The target is the ribonuclease VapC from Truepera sp.

Target sequence: MPKRYLLDTDLLIAAFRVNRKAVSFMAGLTGDQLVCSTVTYIEVAAGEFRRDPRRDQTLRDMFQGFTLVPLSEEIAKRAGREVVRIGSAVAKLRSGDLAIGATALVERRTLVTRNVKHFALIPGLKIEDWSE

Starting nanobody, numbered sequentially along the chain: QVQLQESGGGLVQAGGSLRLSCAASGTDYKILFTGWYRQAPGKERELVAGIIAEHFKIYADSVKSRFTISRDNAKNTVYLQMNSLKPEDTAVYYCAAFYEDDVDEEYWGQGTQVTVSS

The two are predicted to dock like this:
Amino acid sequence: MPKRYLLDTDLLIAAFRVNRKAVSFMAGLTGDQLVCSTVTYIEVAAGEFRRDPRRDQTLRDMFQGFTLVPLSEEIAKRAGREVVRIGSAVAKLRSGDLAIGATALVERRTLVTRNVKHFALIPGLKIEDWSE
Amino acid sequence: QVQLQESGGGLVQAGGSLRLSCAASGTDYKILFTGWYRQAPGKERELVAGIIAEHFKIYADSVKSRFTISRDNAKNTVYLQMNSLKPEDTAVYYCAAFYEDDVDEEYWGQGTQVTVSS
Repeated sequence: MPKRYLLDTDLLIAAFRVNRKAVSFMAGLTGDQLVCSTVTYIEVAAGEFRRDPRRDQTLRDMFQGFTLVPLSEEIAKRAGREVVRIGSAVAKLRSGDLAIGATALVERRTLVTRNVKHFALIPGLKIEDWSE
Repeated sequence: QVQLQESGGGLVQAGGSLRLSCAASGTDYKILFTGWYRQAPGKERELVAGIIAEHFKIYADSVKSRFTISRDNAKNTVYLQMNSLKPEDTAVYYCAAFYEDDVDEEYWGQGTQVTVSS
């Protein structure tokens, strides 16, 4: 049974640049493994709209075939619980990382990211480093 | 031996459209990446659009919203639909690919000329 993944923003960005390890990882995925958080969508979309606000079709093309997991009330609650569990170390997480990690936890998916040290702060999160 | 054959280039007026095709043959290996690159005289070759396997599409900033990459698995062919063409799009367009068994090897087509007149 193929692993259930949640794909972090850094993998997608590296693939945009045709990074060989990122491309190789992505090419090994089945269609039902193309899953990411709407927070990742925010991060990619912000980059695209900064360059040209008319890039709606580009975003649709980039995410064609992906399943986007919305930041639901359940995921938001889980993120809040993780803030408490992590304590003061939560300040080391980037904006959005907690939401992405909580998404992976609620969805019972392994997060695919190169930012292993930061996401390891989130208890119980399974992480796979696409660059290894 | 992997072979990539481009077609569909030509002369078109600004604002027009062309569809490039890249047909692959000579391998049973899984395609990891297929990309369209272009090189204008005096410039470095640049990625225009790419597709990872069947799923993830990549576009250069200069062509976003105007160009669309797609793949027909039955024909083992990757297409580049180019709309709203500008004189700045004038270049030789190359198809390139790399495969699962040979991640360090890139295979290139011979190139097809696209010329966009004012």

Every structure and binding change here comes from a model's prediction, not from measurement.

## Step 1: Positions 28 and 56

Judged against the starting nanobody, our reference, the variant with Asp28→Thr and Phe56→Ile has a looser predicted hold. Position 28 has no steady contact either way. In CDR2, Phe56 lies against the target's Ala15, Phe16, Met26 and Phe66, while isoleucine keeps only the phenylalanines. Binder residues Ile52 and Phe98 also lose contacts, so thinner packing may be the cost.

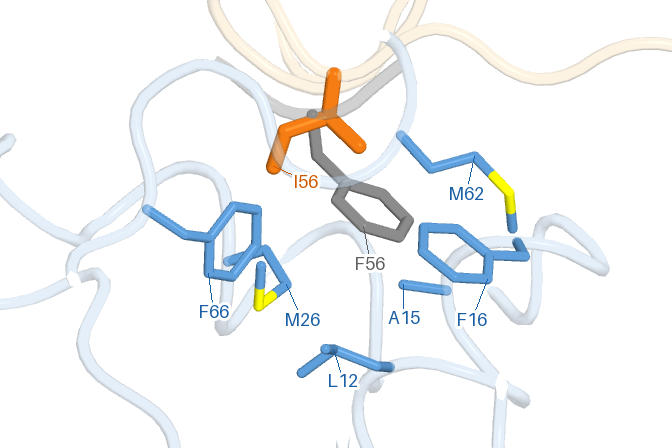
Phe56→Ile near Ala15, Phe16, Met26 and Phe66, with the old side chain gray, the new one orange and target residues blue. Each close-up shows one of several predicted models, with close polar atoms joined by dashes; some don't hold up in repeat predictions, and the text doesn't count them.

## Step 2: Positions 53 and 58

With Ala53→Ser and Ile58→Tyr, predicted binding falls sharply. The binder's Ala53 rests on the target's Ala27, and Ile58 on its Phe16. The variant cannot be placed reliably, so we can only suspect that added polarity or bulk suits these nonpolar contacts poorly.

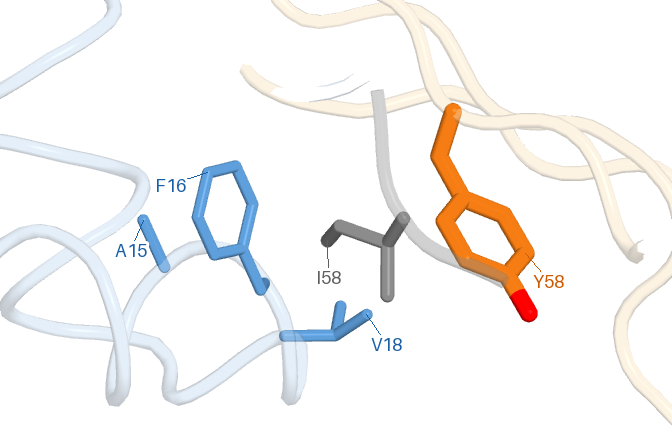
Ile58→Tyr beside the target's Ala15, Phe16 and Val18.

## Step 3: Positions 52, 55 and 56

The computed effect of Ile52→Asp, His55→Asn and Phe56→Tyr is strongly unfavorable. No dependable pose emerges. In the reference, Ile52 covers the target's Val23, Met26 and Ala27, and His55 hydrogen-bonds to the backbone of its Leu29. Burying a charge at 52 is plausibly costly, though the other substitutions may contribute.

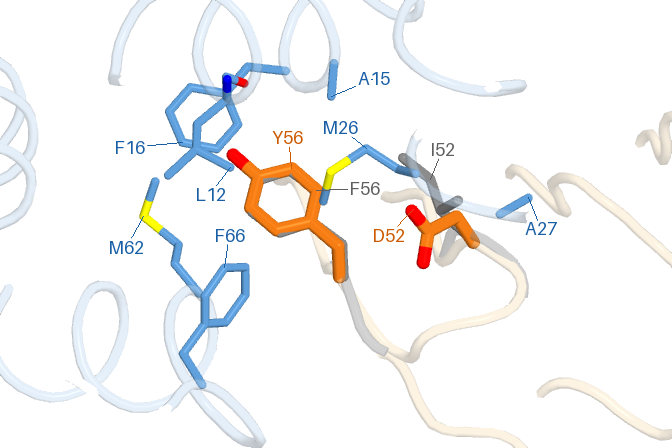
Phe56→Tyr and Ile52→Asp, laid onto the reference pose near the target's Phe16, Met26, Ala27 and Phe66.

## Step 4: Positions 32, 55 and 58

Our calculations indicate that Leu32→Tyr, His55→Tyr and Ile58→Leu disfavor complex formation. The original residues touch the target's Ala27, Leu34 and Phe16, respectively. The larger rings may be hard to accommodate, but the variant's placement is too uncertain to tell.

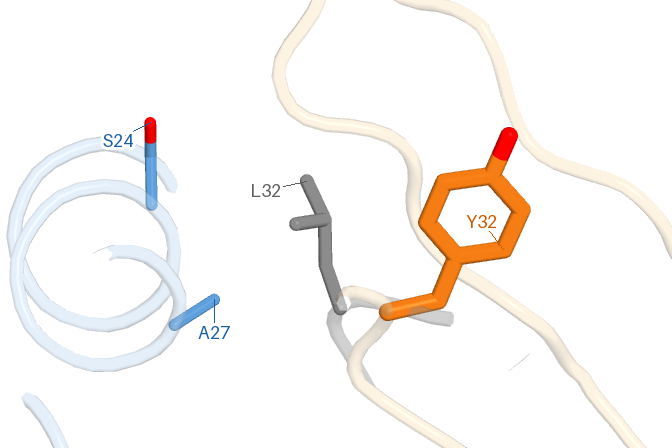
Leu32→Tyr beside the target's Ser24 and Ala27.

## Step 5: Positions 29, 32 and 53

With Tyr29→Ala, Leu32→Asp and Ala53→Gly, the predicted hold is firmer than the reference's. Position 29 has no steady contact before or after. In CDR1, Asp32 still meets the target's Ala27, which Gly53 now only grazes. The binder's Asp102 gains a backbone hydrogen bond to the target's Arg20, while Phe98 leaves the target's Val23. The smaller side chains may let the loops settle differently. All three substitutions carry into the new reference.

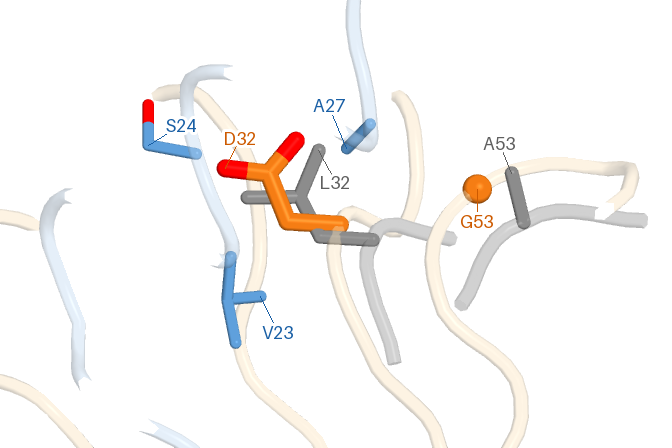
Leu32→Asp and Ala53→Gly near the target's Val23, Ser24 and Ala27.

## Step 6: Positions 33, 52 and 56

Phe33→Asp, Ile52→Lys and Phe56→Val send predicted binding far below the reference. The model finds no convincing arrangement. Phe33 normally covers the target's Val18 and Val23, with Ile52 on the same nonpolar patch. Charges here would probably shed water without finding partners, and valine offers less surface at 56.

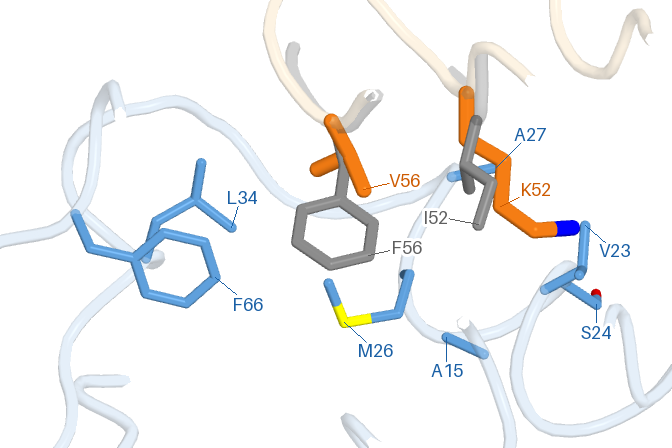
Ile52→Lys and Phe56→Val, laid onto the reference pose near the target's Ala15, Val23, Met26 and Phe66.

## Step 7: Positions 32 and 58

For Asp32→Leu with Ile58→Leu, the computed effect on binding is essentially null. Leu32 touches the target's Ser24 as well as Ala27, and Leu58 keeps its Phe16. The binder's Glu106 gains a salt bridge to the target's Arg20, but Lys30 loses its hydrogen bond to the target's Ala27 backbone. Gains and losses may cancel, and the reference stays.

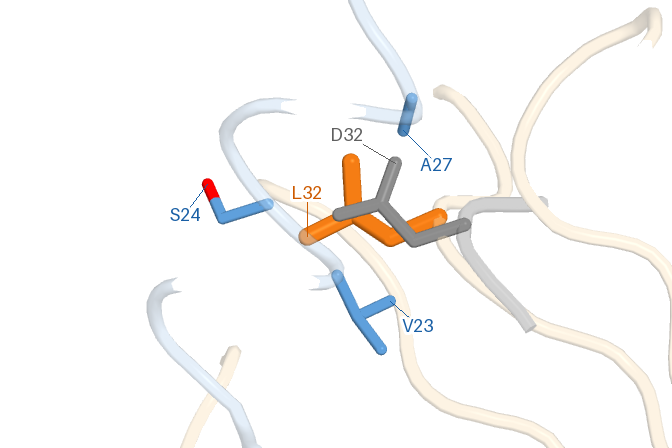
Asp32→Leu beside the target's Val23, Ser24 and Ala27.

## Step 8: Positions 33, 58 and 98

By our calculations, Phe33→Pro, Ile58→Leu and Phe98→Ile strongly disfavor the complex. Pro33 keeps the target's Val23 but loses Val18, and Leu58 shifts from Phe16 to Val18. In CDR3, Ile98 gives up the ring's contacts with the target's Val18 and Arg20. Since Leu58 was tolerated in the previous step, the missing aromatic rings are the likelier cause.

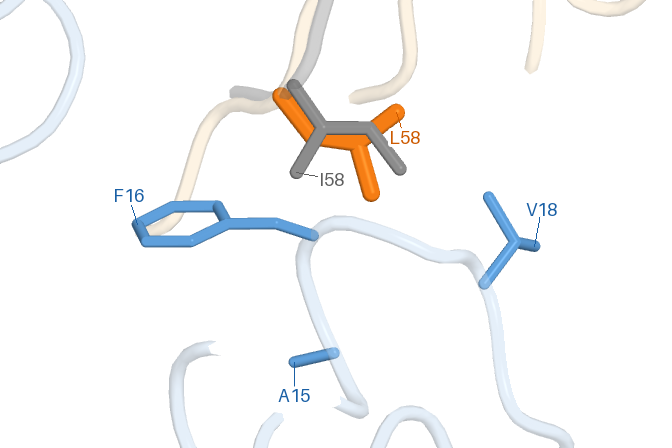
Ile58→Leu near the target's Ala15, Phe16 and Val18.

## Step 9: Positions 32, 55 and 57

Against the reference, Asp32→Leu, His55→Gly and Lys57→Ile loosen the predicted hold. Leu32 stays on the target's Ala27, position 55 now has no steady partner either way, and Ile57 merely brushes the target's Met62. The binder's Phe33 slips off the target's Val23, perhaps because glycine makes the neighboring CDR2 more flexible.

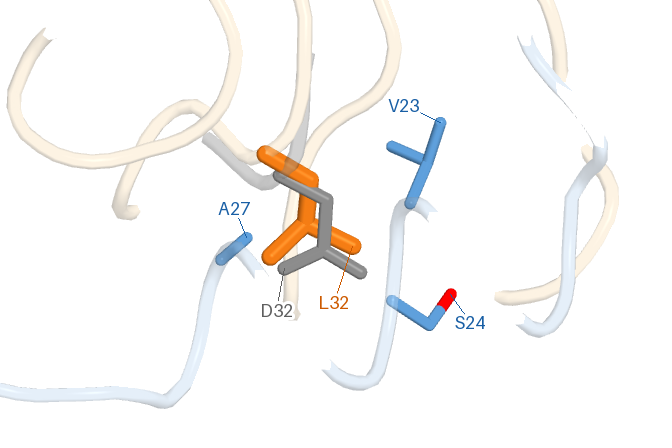
Asp32→Leu next to the target's Val23, Ser24 and Ala27.

## Step 10: Positions 33, 98 and 104

With Phe33→Asn, Phe98→Ser and Asp104→Asn, predicted binding drops steeply. No trustworthy pose remains. Asp104 only skims the target's Arg20, whereas the phenylalanines cover its Val18, Val23 and Arg20 between them. Small polar side chains probably cannot replace that broad surface.

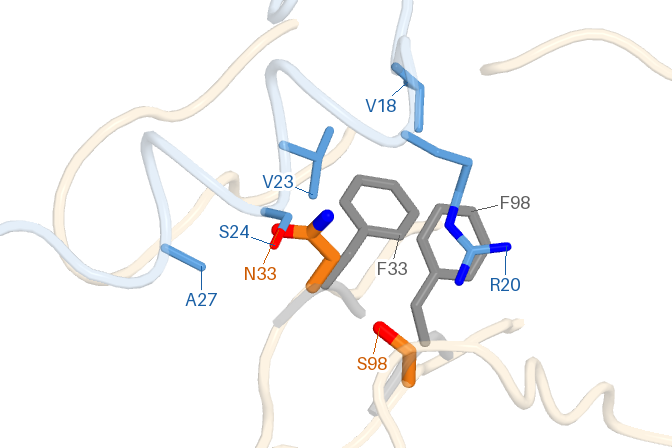
Phe33→Asn and Phe98→Ser, laid onto the reference pose near the target's Val18, Arg20 and Val23.

## Step 11: Positions 53, 56 and 98

The modelled effect of Gly53→Lys, Phe56→Glu and Phe98→Gln is heavily unfavorable. The variant's position is unresolved. In the reference pose, lysine could crowd the target's Ala27, glutamate would face its nonpolar Phe16, Met26 and Phe66, and glutamine would remove a ring from its Val18. Any of these could be responsible.

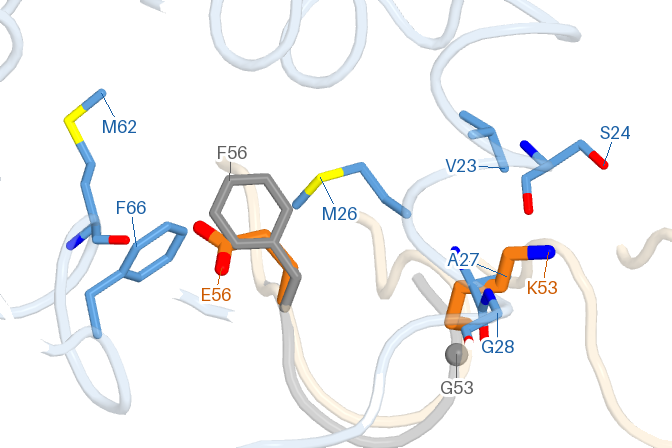
Phe56→Glu and Gly53→Lys, laid onto the reference pose near the target's Met26, Ala27 and Phe66.

## Step 12: Positions 56, 103 and 106

Our calculations indicate that Phe56→Ile, Val103→Ile and Glu106→Met favor complex formation. Ile56 keeps the target's Met26 and trades Phe16 and Phe66 for Leu34. Unlike the valine, Ile103 engages the target, lying against Lys21 and Ser24 with a backbone hydrogen bond to Arg20. Met106 settles on that arginine, which the glutamate hardly reached.

Long basic side chains have hydrocarbon stems that suit such nonpolar partners. Because Ile56 also appeared in the setback of step 1, CDR3 is the likelier source of the gain, although nothing isolates it. This variant becomes the reference.

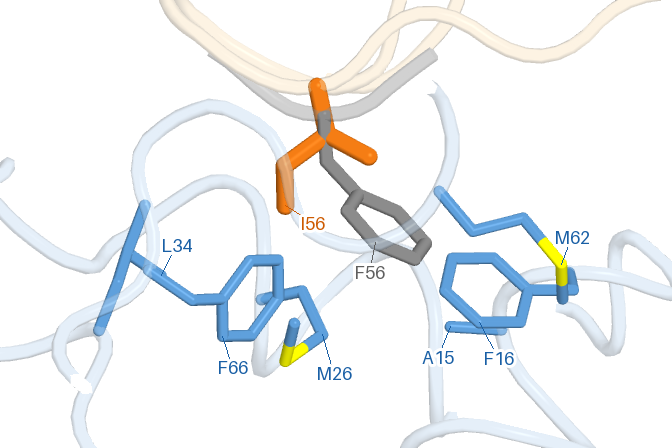
Phe56→Ile among the target's Phe16, Met26, Leu34 and Phe66.

## Step 13: Positions 32, 56 and 105

The variant with Asp32→Glu, Ile56→Pro and Glu105→Leu has a looser predicted hold than the reference. Glu32 preserves the aspartate's hydrogen bond to the target's Ser24, and position 105 remains marginal. Pro56, however, abandons the target's Met26 and Leu34 for Phe66, and the binder's Phe33 and Ile52 lose contacts. Proline's rigid backbone may reshape CDR2.

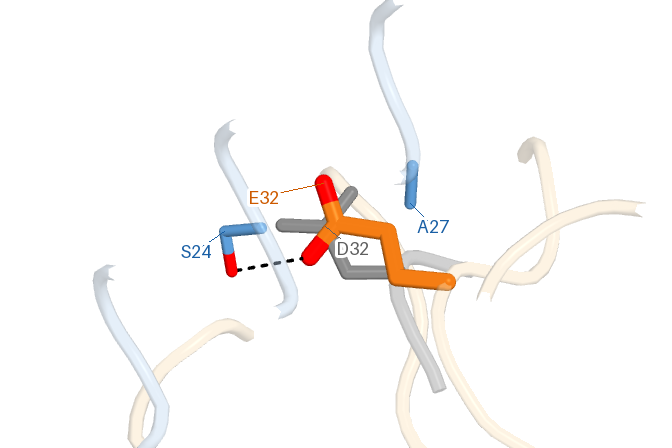
Asp32→Glu beside the target's Ser24 and Ala27.

## Step 14: Positions 102 and 105

With Asp102→Asn and Glu105→Val, predicted binding rises above the reference. Position 102 has no steady contact, and 105 only grazes the target's Arg20, both before and after, so contacts do not explain the gain. Both substitutions, each removing a negative charge from CDR3, are carried forward.

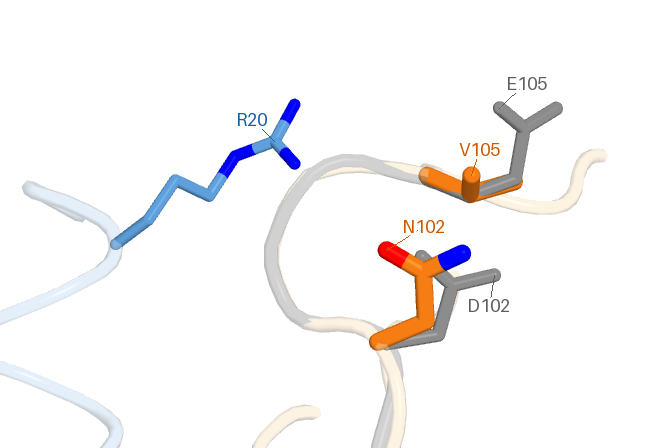
Glu105→Val and Asp102→Asn near the target's Arg20.

## Step 15: Positions 54 and 100

The computed effect of Glu54→Asp and Glu100→Asp is about neutral. Both shorten a side chain while keeping its charge, and neither position steadily touches the target in either form. The reference stays.

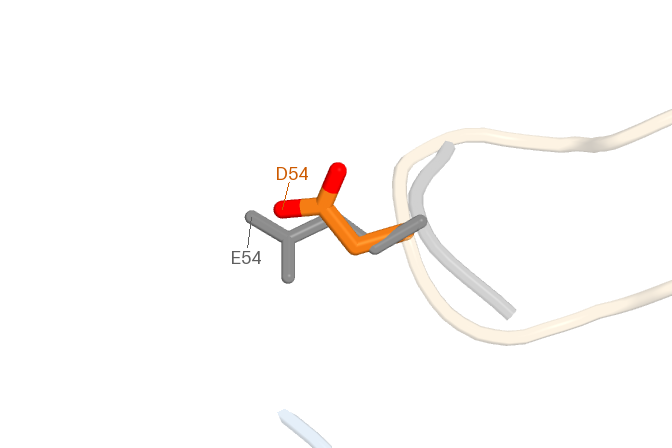
Glu54→Asp, with no target residue close enough to be drawn.

## What the predictions favor

The best design comes from step 14. It has a confidently modelled interface and far better predicted binding than the start.

Final sequence: QVQLQESGGGLVQAGGSLRLSCAASGTDAKIDFTGWYRQAPGKERELVAGIIGEHIKIYADSVKSRFTISRDNAKNTVYLQMNSLKPEDTAVYYCAAFYEDNIDVMYWGQGTQVTVSS

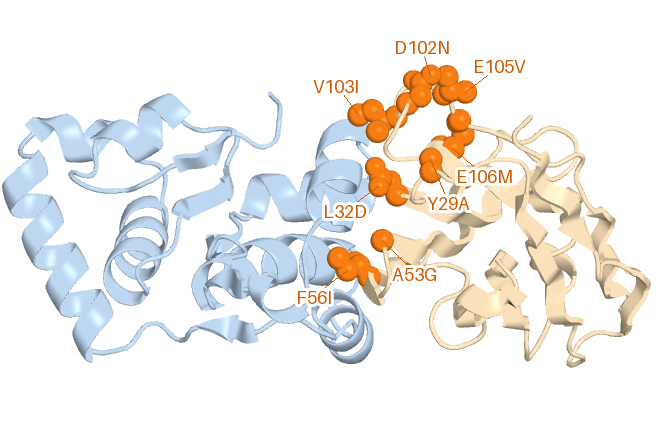
The final complex, with the target pale blue, the binder pale orange and side chains that differ from the start as orange spheres.

The predictions favor a nonpolar core over the target's surface from Ala15 to Ala27: aromatic rings at binder positions 33 and 98, isoleucine at 52, and isoleucine or leucine at 58. Position 56 works with phenylalanine or isoleucine against the target's Met26, depending on its surroundings.

At the edge, the binder's Lys30 hydrogen-bonds to the target's Ala27 backbone, position 32 accepts aspartate or leucine, and 53 is best kept small. In CDR3, the favored design sets nonpolar Ile103 and Met106 along the target's Arg20, with backbone hydrogen bonds from 103 and 104.

The predictions argue against polar or charged residues at 33, 52, 56 and 98, proline at 33 or 56, and bulk at 53. Since these substitutions always come in groups, each individual preference remains an inference.